The target is a DUF2288 domain-containing protein from Denitrificimonas caeni.

Target sequence: MSNEISDLYAQLLGQTARMSWAEIMPIFAKGMVLWVASDQDLVAVAEQIINDDKKTISALMQQKALHNLQDEQALDFQQRDPELWAVVVAPWLIVQERQNTTSH

Starting nanobody, numbered straight along the chain: EVQLVESGGGLVQAGGSLRLFCAASGFIFSSYGMAWLRQAPGKRREWVALISSSGGTIYADSVKDRFTISRDNAKNTVSLQMNSLKPEDTAIYFCARIDKGFFDLWGQGTQVTVSS

Folding the sequences together gives this model.
Amino acid sequence: MSNEISDLYAQLLGQTARMSWAEIMPIFAKGMVLWVASDQDLVAVAEQIINDDKKTISALMQQKALHNLQDEQALDFQQRDPELWAVVVAPWLIVQERQNTTSH
Amino acid sequence: EVQLVESGGGLVQAGGSLRLFCAASGFIFSSYGMAWLRQAPGKRREWVALISSSGGTIYADSVKDRFTISRDNAKNTVSLQMNSLKPEDTAIYFCARIDKGFFDLWGQGTQVTVSS
């Protein structure tokens, strides 16, 4: 269940970092970037990939919440340079755009 | 309005104990995981203890069995009991809120100094 904090979750949370599109682009060019929808827990998705949770990963892919980053998304990121957060699960870089909160 | 405020830091001798407190306001505290992190001079910030919204806890190896994270949802507080303190525990300690796999809200930090 996603409410439990595991050692692996804690490690991945600490390894999650903001990256610019310029930093991500070479990895995208190699086909090694996975995109995660903004409503998902980036760290939980990374954990599920490491744990090879095929059922959960399949469900995310069917929902279009997880997939290889697409060319049209890459163009959008190049133009907007949005806030992107990433975690490495070799050989993948798993990337999520953070939504601006309007709580101000 | 949405904020985390740490307190309880100070100077303590090695082997001593200290309890840090973090007061949360402006959000539904019981819905979020919380964390304590620390940053020693010249080092990057590192997590030391996490607590889920349901009370599950995890600790960094360096503090396991010496530190205890707890939360009081009625008072909107998270605390860190630090026992058997060592000089290497000297750092600024930060309270943080966990949301969707990152620390999205931070306090200002409280200094803990452990003298030998």
């Amino acid at each position: 269940m996603s409410n439990e904090i595991s050692d692996l979750y804690a490690q991945l949370l600490g390894q999650t970092a903001r990256m610019s599109w310029a930093e991500i682009m070479p990895i995208f060019a190699k086909g090694m970037v996975l995109w995660v929808a903004s409503d998902q827990d980036l760290v939980a998705v990374a954990e599920q990939i490491i744990n090879d949770d095929k059922k959960t990963i399949s469900a995310l892919m069917q929902q279009k919440a997880l997939h290889n980053l697409q060319d049209e998304q890459a163009l959008d990121f190049q133009q907007r340079d949005p806030e992107l957060w990433a975690v490495v699960v070799a050989p993948w870089l798993i990337v999520q755009e953070r939504q601006n909160t309007t709580s101000h | 309005e949405v904020q985390l405020v740490e307190s309880g830091g100070g100077l303590v001798q090695a082997g001593g104990s200290l309890r840090l407190f973090c007061a949360a306001s402006g959000f539904i505290f019981s819905s979020y995981g919380m964390a304590w992190l620390r940053q020693a001079p010249g080092k990057r910030r590192e997590w030391v203890a996490l607590i889920s919204s349901s009370g599950g806890t995890i600790y960094a190896d360096s503090v396991k069995d010496r530190f205890t994270i707890s939360r009081d949802n009625a008072k909107n507080t998270v605390s860190l009991q630090m026992n058997s303190l060592k000089p290497e525990d000297t750092a600024i300690y930060f309270c943080a809120r966990i949301d969707k796999g990152f620390f999205d809200l931070w306090g200002q930090g409280t200094q803990v100094t452990v003298s030998s």

Nothing here is measured in a lab: every structure and every outcome is a computer prediction.

## Design 1: G101S and F102P

Basically, G101S with F102P pushes predicted binding downward. Both replacements sit in the nanobody's third binding loop, CDR3, where trading glycine for serine and phenylalanine for proline should restrict the backbone. Neither this design nor the start docks reliably, so there are no trustworthy contacts to explain the drop. The starting sequence serves as the running best.

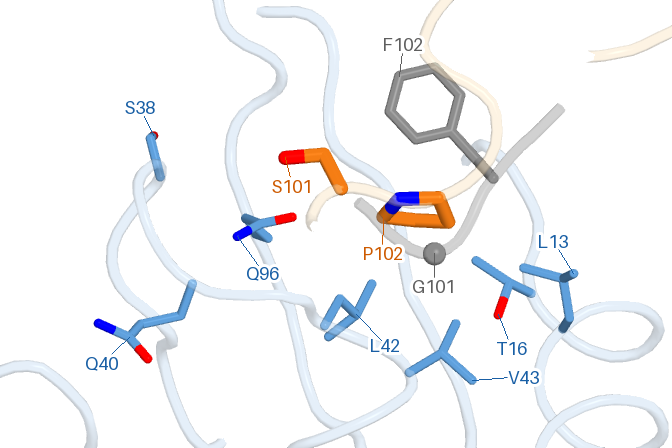
G101S and F102P with target residues including Leu13, Leu42 and Val43; old side chains are gray, new ones orange and the target's residues blue. Here and below, any dashes link polar atoms that lie close in one sampled model; a bond that most other predictions lack is treated as absent in the text.

## Design 2: S54H and K100N

In silico, S54H with K100N should lower affinity for the target. The first puts a histidine ring in the second binding loop, CDR2, and the second takes a positive charge out of CDR3. The binder's placement is still uncertain and the two effects can't be separated. Both replacements are dropped.

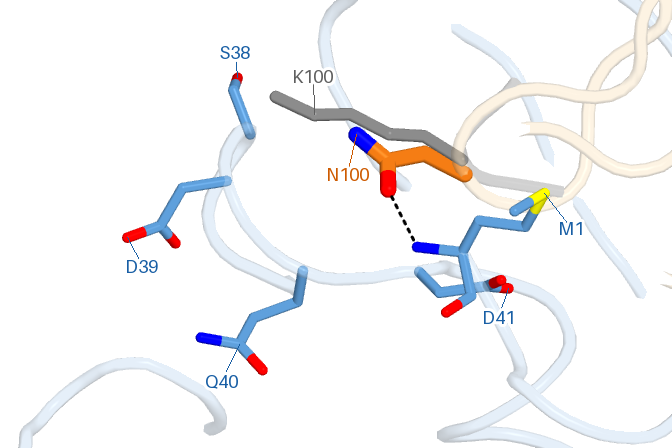
K100N with target residues Met1, Ser38, Asp39, Gln40 and Asp41.

## Design 3: I28T and K100R

With I28T and K100R, the binder is predicted to bind about as strongly as the running best. Threonine makes the first binding loop, CDR1, more polar, while arginine preserves the charge at CDR3 position 100. No dependable complex emerges, and the running best stays as it is.

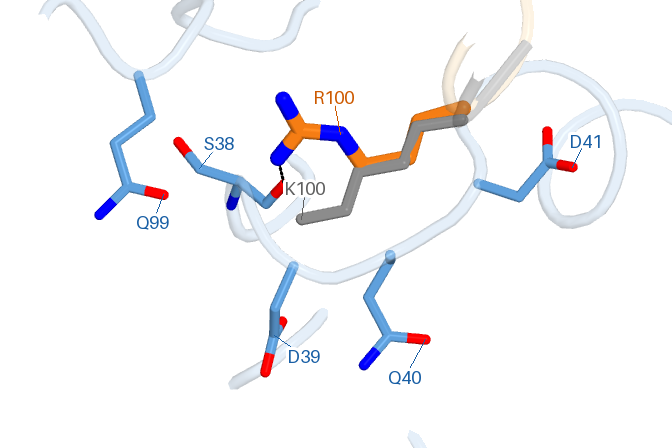
K100R with the target's Ser38 to Asp41 and Gln99.

## Design 4: G56L

Under G56L, interaction with the target is expected to be disfavoured. Glycine can adopt backbone angles that are awkward for other residues, so leucine might strain this part of CDR2. Without a settled binding mode that is only a guess. Gly56 stays.

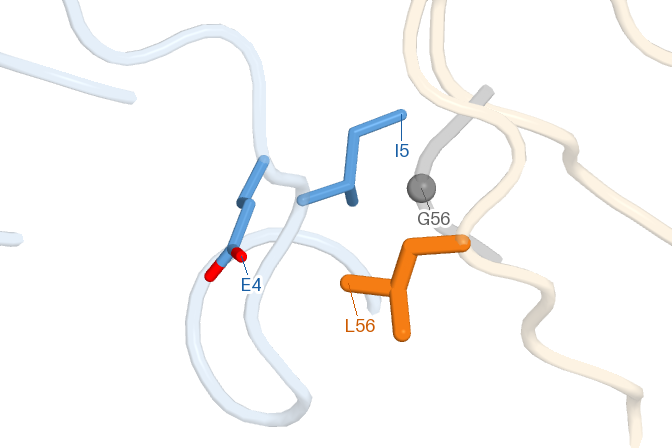
G56L with target residues Glu4 and Ile5.

## Design 5: G56Y and I58M

For G56Y with I58M, the computed verdict is detrimental. Both changes are in CDR2, and the docking remains unresolved. A bulky residue at 56 again accompanies a loss, which fits a preference for glycine, though the methionine could also contribute. Neither is kept.

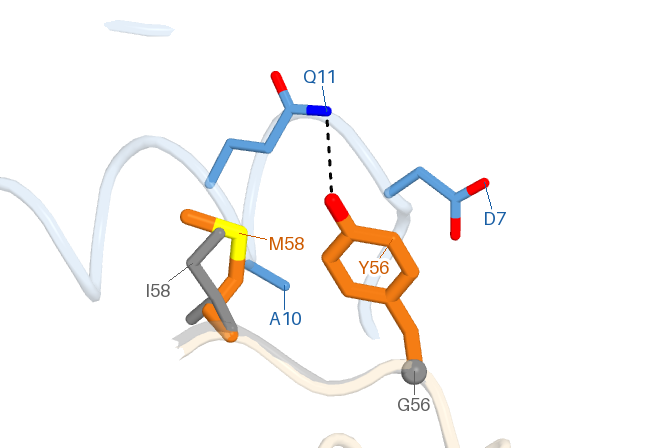
G56Y and I58M, with the old binder laid onto the new pose, beside target residues Asp7, Ala10 and Gln11.

## Design 6: L50Y and S52A

Basically, L50Y with S52A sends modelled binding downward. The pair adds an aromatic ring at the start of CDR2 and removes a hydroxyl two residues along. The model can't place the binder with any certainty, leaving the cause open. Leu50 and Ser52 remain.

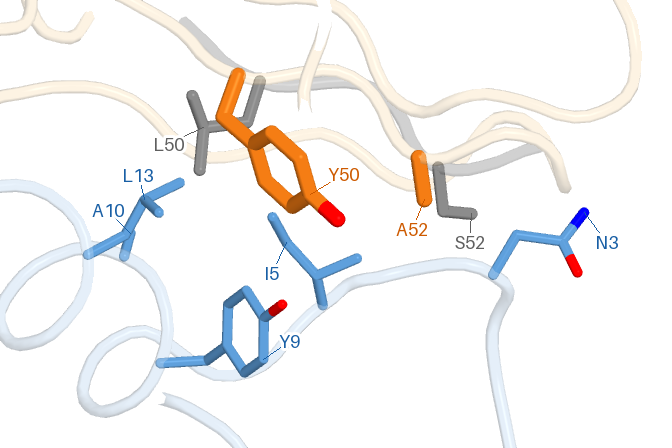
L50Y and S52A with target residues Asn3, Ile5, Tyr9, Ala10 and Leu13.

## Design 7: F102E

In silico, F102E should weaken binding. It turns a hydrophobic CDR3 side chain into a negatively charged one, which would be costly if the position needs to be buried. There is no reliable structure to check that against, and the replacement is discarded.

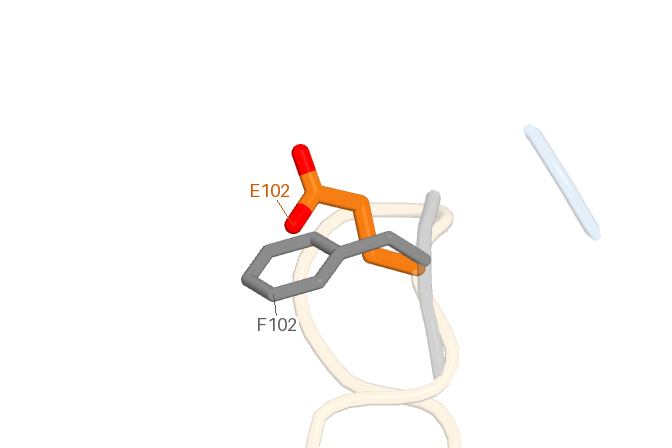
F102E, with the old binder laid onto the new pose and no target residue close enough to be drawn.

## Design 8: G101Y

The G101Y binder is predicted to bind more weakly than the running best. Its orientation on the target is again unclear. Both serine, as part of a pair, and tyrosine have now fared worse at this position, hinting that CDR3 needs glycine's flexibility or small size. The starting sequence is still the running best.

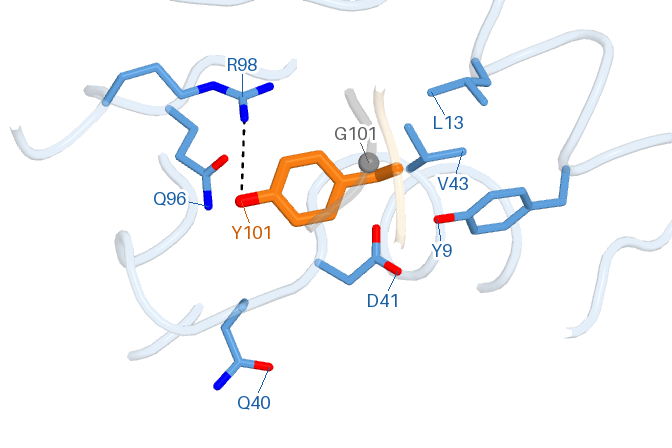
G101Y with target residues including Tyr9, Leu13, Val43 and Arg98.

## Design 9: F102V

Under F102V, predicted interaction with the target is strongly favoured. For the first time the model settles on a convincing complex, in which the binder's Val102 rests against Trp85 and Arg98, both on strands of the target.

A tryptophan ring and the hydrocarbon stem of an arginine make a good surface for a small hydrophobic group. Valine is compact and branches at its first side-chain carbon, so it plausibly fits where phenylalanine is too bulky, glutamate too polar and proline perhaps too restrictive for the backbone. This design becomes the running best.

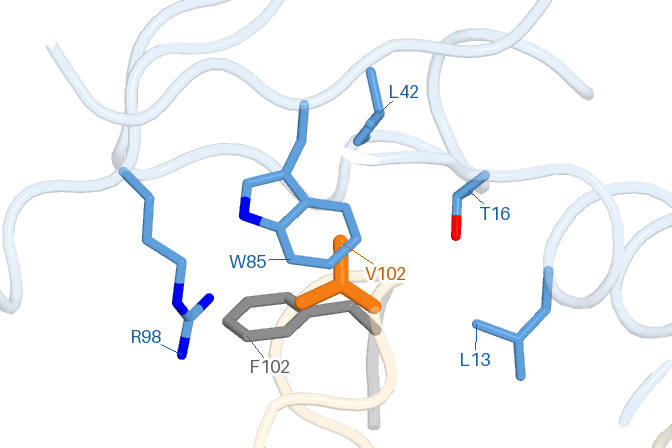
F102V with target residues Leu13, Thr16, Leu42, Trp85 and Arg98.

## Design 10: S52L

For S52L, the computed verdict is severely detrimental. In the running best, the binder's Ser52 hydrogen-bonds to the backbone of target Asn3 and lies against Ile5, in the loop at the target's N-terminus. With leucine, the complex is no longer predicted reliably.

Leucine might look like a natural partner for an isoleucine, but it needs more room than serine and has no hydroxyl to offer. Either could account for the loss, so Ser52 stays.

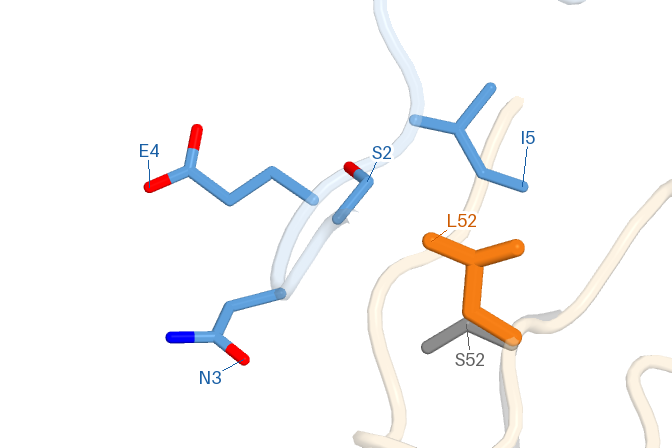
S52L with target residues Ser2, Asn3, Glu4 and Ile5.

## Design 11: V102M

Basically, V102M pushes predicted binding sharply downward. Valine's contacts with target Trp85 and Arg98 give way to an uncertain docking. Methionine is hydrophobic too, but long, flexible and unbranched. Together with the phenylalanine result, this suggests that shape matters here as much as greasiness. Val102 is retained.

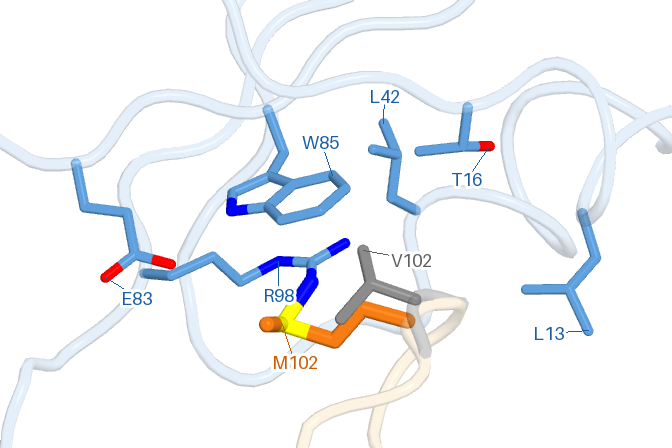
V102M with target residues including Leu13, Leu42, Trp85 and Arg98.

## Design 12: I58F

In silico, I58F should greatly lower affinity. The binder's Ile58 nestles against target Ile5, Asp7 and Ala10, where the N-terminal loop runs into a helix. With phenylalanine, the model loses its well-defined binding mode. A broad, rigid ring may be hard to accommodate there, and it does nothing to balance the charge on Asp7. The running best is unchanged.

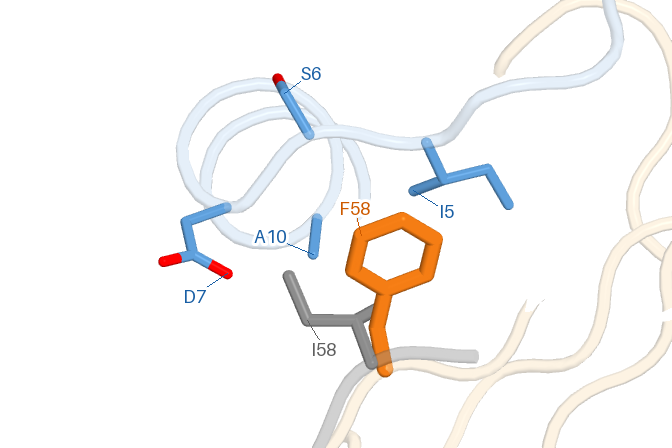
I58F with target residues Ile5, Ser6, Asp7 and Ala10.

## Design 13: K100R

With K100R, the binder is predicted to bind more strongly than the running best. Its Lys100 touches target Asp39 and makes a backbone-to-backbone hydrogen bond with Leu42. Arginine keeps that bond, adds one to the backbone of Ser38 and lies along Gln40, Asp41 and Arg98. Its own backbone also hydrogen-bonds to target Arg98.

Arginine's flat, hydrogen-bonding tip seems well suited to this acidic loop, even with the like charge of target Arg98 close by. Elsewhere, the binder's Ile98 picks up a contact with target Met1, while Ser52 loses its bond to target Asn3 and Asp104 its salt bridge to target Arg98.

The same replacement makes no clear difference in design 3, alongside I28T. It may only pay off once position 102 allows the binder to dock. K100R joins F102V in the running best.

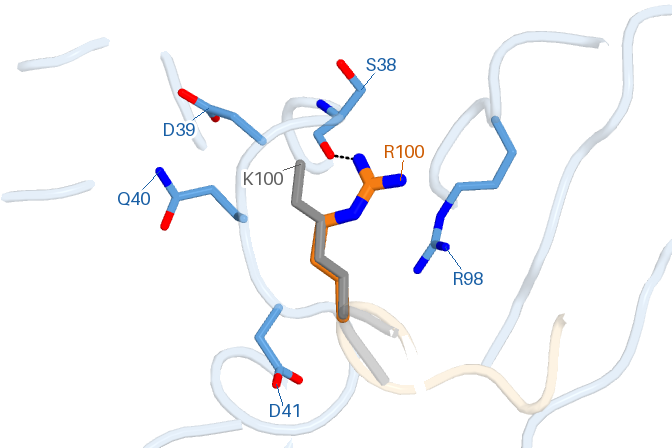
K100R with target residues Ser38, Asp39, Gln40, Asp41 and Arg98.

## Design 14: I58R and V102I

Under I58R and V102I, interaction with the target is expected to be favoured. Where the binder's Ile58 simply sits against target Ile5, Asp7 and Ala10, Arg58 forms salt bridges with Glu4 and Asp7 and a hydrogen bond to the backbone of Ile5. It gives up Ala10 but lies along Ile5, Ser6 and Asp7. A flexible chain with a positive tip looks a better match for this acidic stretch than phenylalanine's ring.

In CDR3, Ile102 meets the same target residues as valine, Trp85 and Arg98, and preserves the branch next to the backbone. The binder's Ile98 loses its contact with target Met1. The salt bridges are an appealing explanation for the gain, but neither replacement is tested alone. Both are carried into the running best.

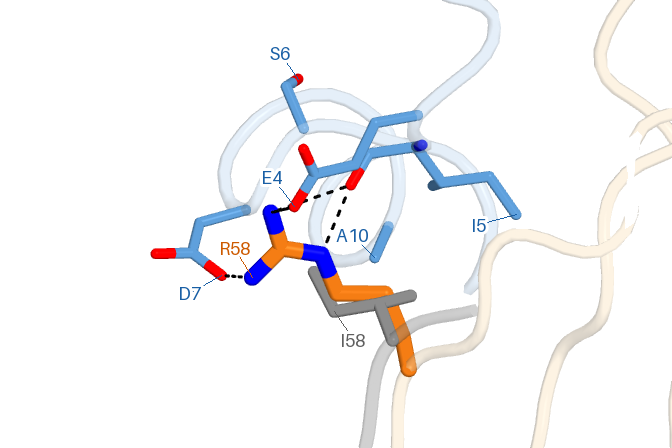
I58R with target residues Glu4, Ile5, Ser6, Asp7 and Ala10.

## Design 15: I98N

For I98N, the computed verdict is detrimental. The binder's Ile98, in CDR3, leans on Leu13 in the target's helix. Asparagine still reaches Leu13 and even adds a hydrogen bond to target Tyr9, while the binder's Arg58 loses its salt bridge to target Glu4.

An extra hydrogen bond is not automatically a gain. An amide has to shed water to enter the interface and is a poor partner for leucine, which may outweigh the new bond. Ile98 stays.

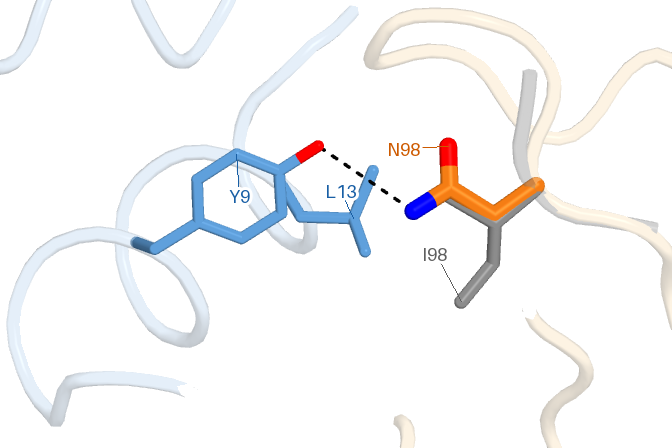
I98N with target residues Tyr9 and Leu13.

## Design 16: S54L and D104T

Basically, S54L with D104T nudges no contact into a predicted advantage: expected binding goes down. In CDR2, Ser54 only grazes target Asn3, and leucine sits more fully against it. In CDR3, Asp104 brushes target Thr101, and threonine brushes both Thr101 and Arg98. The bridge from the binder's Arg58 to target Glu4 disappears again.

Leucine may gain little from a polar neighbour, and removing an acid near target Arg98 could cost some attraction. These marginal contacts don't settle the cause, and neither replacement is kept.

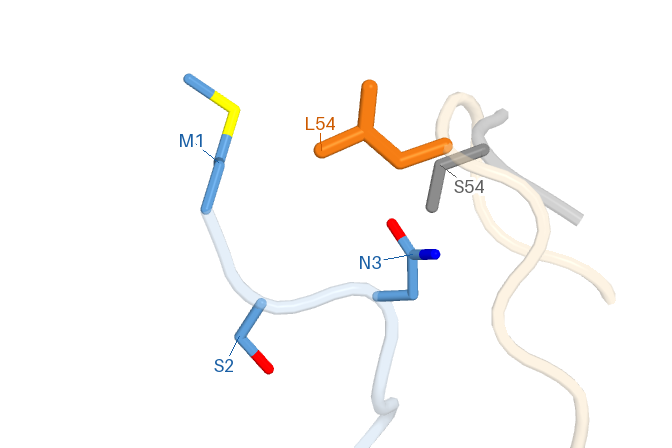
S54L with target residues Met1, Ser2 and Asn3.

## Design 17: I102M and F103L

In silico, I102M with F103L should lower affinity by a large margin. In the running best, these CDR3 neighbours cover adjoining surfaces: Ile102 is on target Trp85 and Arg98, and Phe103 is on target Leu13. After the change, no dependable complex remains.

Methionine at 102 causes a similar collapse by itself in design 11, so it may be enough to explain this one. The effect of leucine at 103 is unknown. Both are dropped.

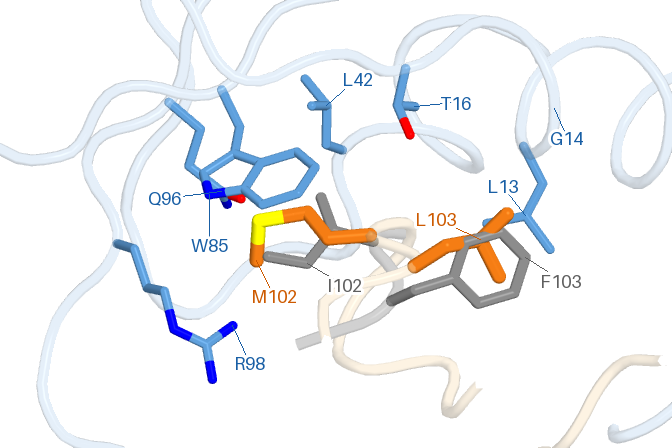
I102M and F103L with target residues including Leu13, Leu42, Trp85 and Arg98.

## Design 18: R100Y

The R100Y binder is predicted to bind far more weakly than the running best. Tyrosine keeps the backbone bond with target Leu42 and still lies against Gln40 and Asp41. It loses arginine's hydrogen bonds to target Ser38 and Arg98 and the contact with Asp39. The binder's Arg58 also lets go of target Glu4.

Filling the space is evidently not enough. The acidic loop seems to want a positive charge, which also fits the loss seen with the pair containing K100N. Arg100 remains.

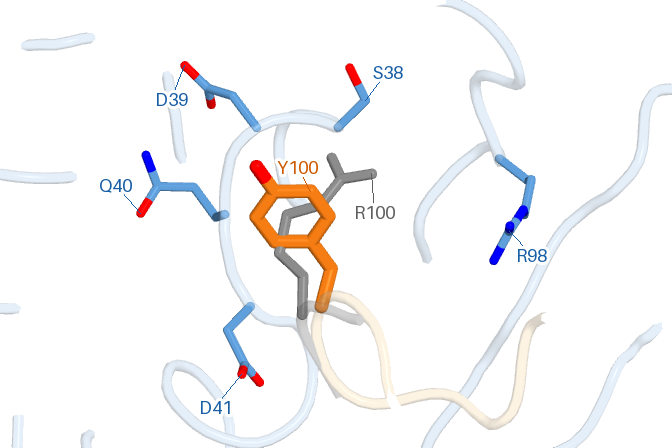
R100Y with target residues Ser38, Asp39, Gln40, Asp41 and Arg98.

## Design 19: S52Q

Under S52Q, predicted interaction with the target is disfavoured. The binder's Ser52 and the new glutamine both touch target Ile5, so the contacts alone don't explain the drop. Leucine also fares poorly here, suggesting limited room for longer side chains, polar or not. Ser52 is retained.

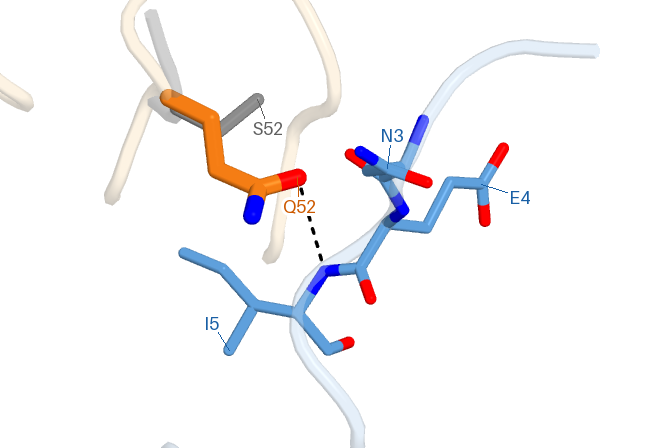
S52Q with target residues Asn3, Glu4 and Ile5.

## What this target wants

The best design overall is design 14, which differs from the start by I58R, K100R and F102I. It is predicted to bind far better than the start, with a well-defined interface.

Final sequence: EVQLVESGGGLVQAGGSLRLFCAASGFIFSSYGMAWLRQAPGKRREWVALISSSGGTRYADSVKDRFTISRDNAKNTVSLQMNSLKPEDTAIYFCARIDRGIFDLWGQGTQVTVSS

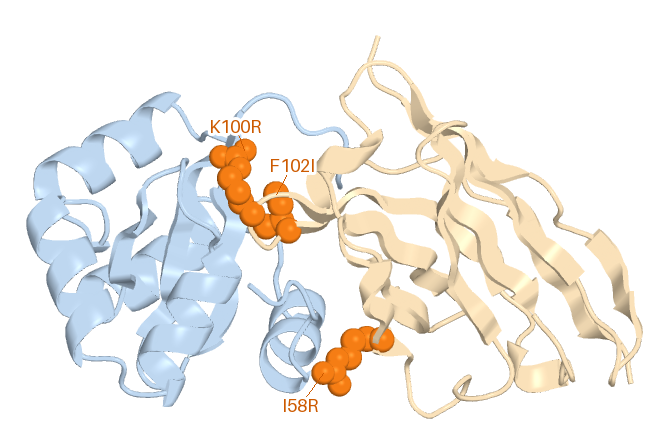
The whole final complex, with the target in pale blue, the binder in pale orange and the side chains that differ from the start as orange spheres.

The predictions favour a compact hydrophobic residue with a branch next to the backbone, valine or isoleucine, at binder position 102, against target Trp85 and Arg98. Around it, the binder's Ile98 and Phe103 cover target Leu13, Asp99 forms a salt bridge with target Arg98, and the backbone of Gly101 hydrogen-bonds to target Tyr9. On the CDR2 side, Leu50 lies across target Ile5, Ala10 and Leu13, Ser52 touches Ile5, and the framework's Trp47 both rests on Ala10 and hydrogen-bonds to its backbone.

They also favour positive charge facing the target's two acidic stretches. Arginine at 100 suits the loop from Ser38 to Asp41, and arginine at 58 pairs with Glu4 and Asp7, although its benefit is seen only together with V102I.

The changes the predictions argue against are phenylalanine, methionine or glutamate at 102, aromatic rings at 58 or 100, asparagine at 98, and long side chains at 52. More tentatively, since those designs never dock reliably, they favour leaving the glycines at 56 and 101 alone.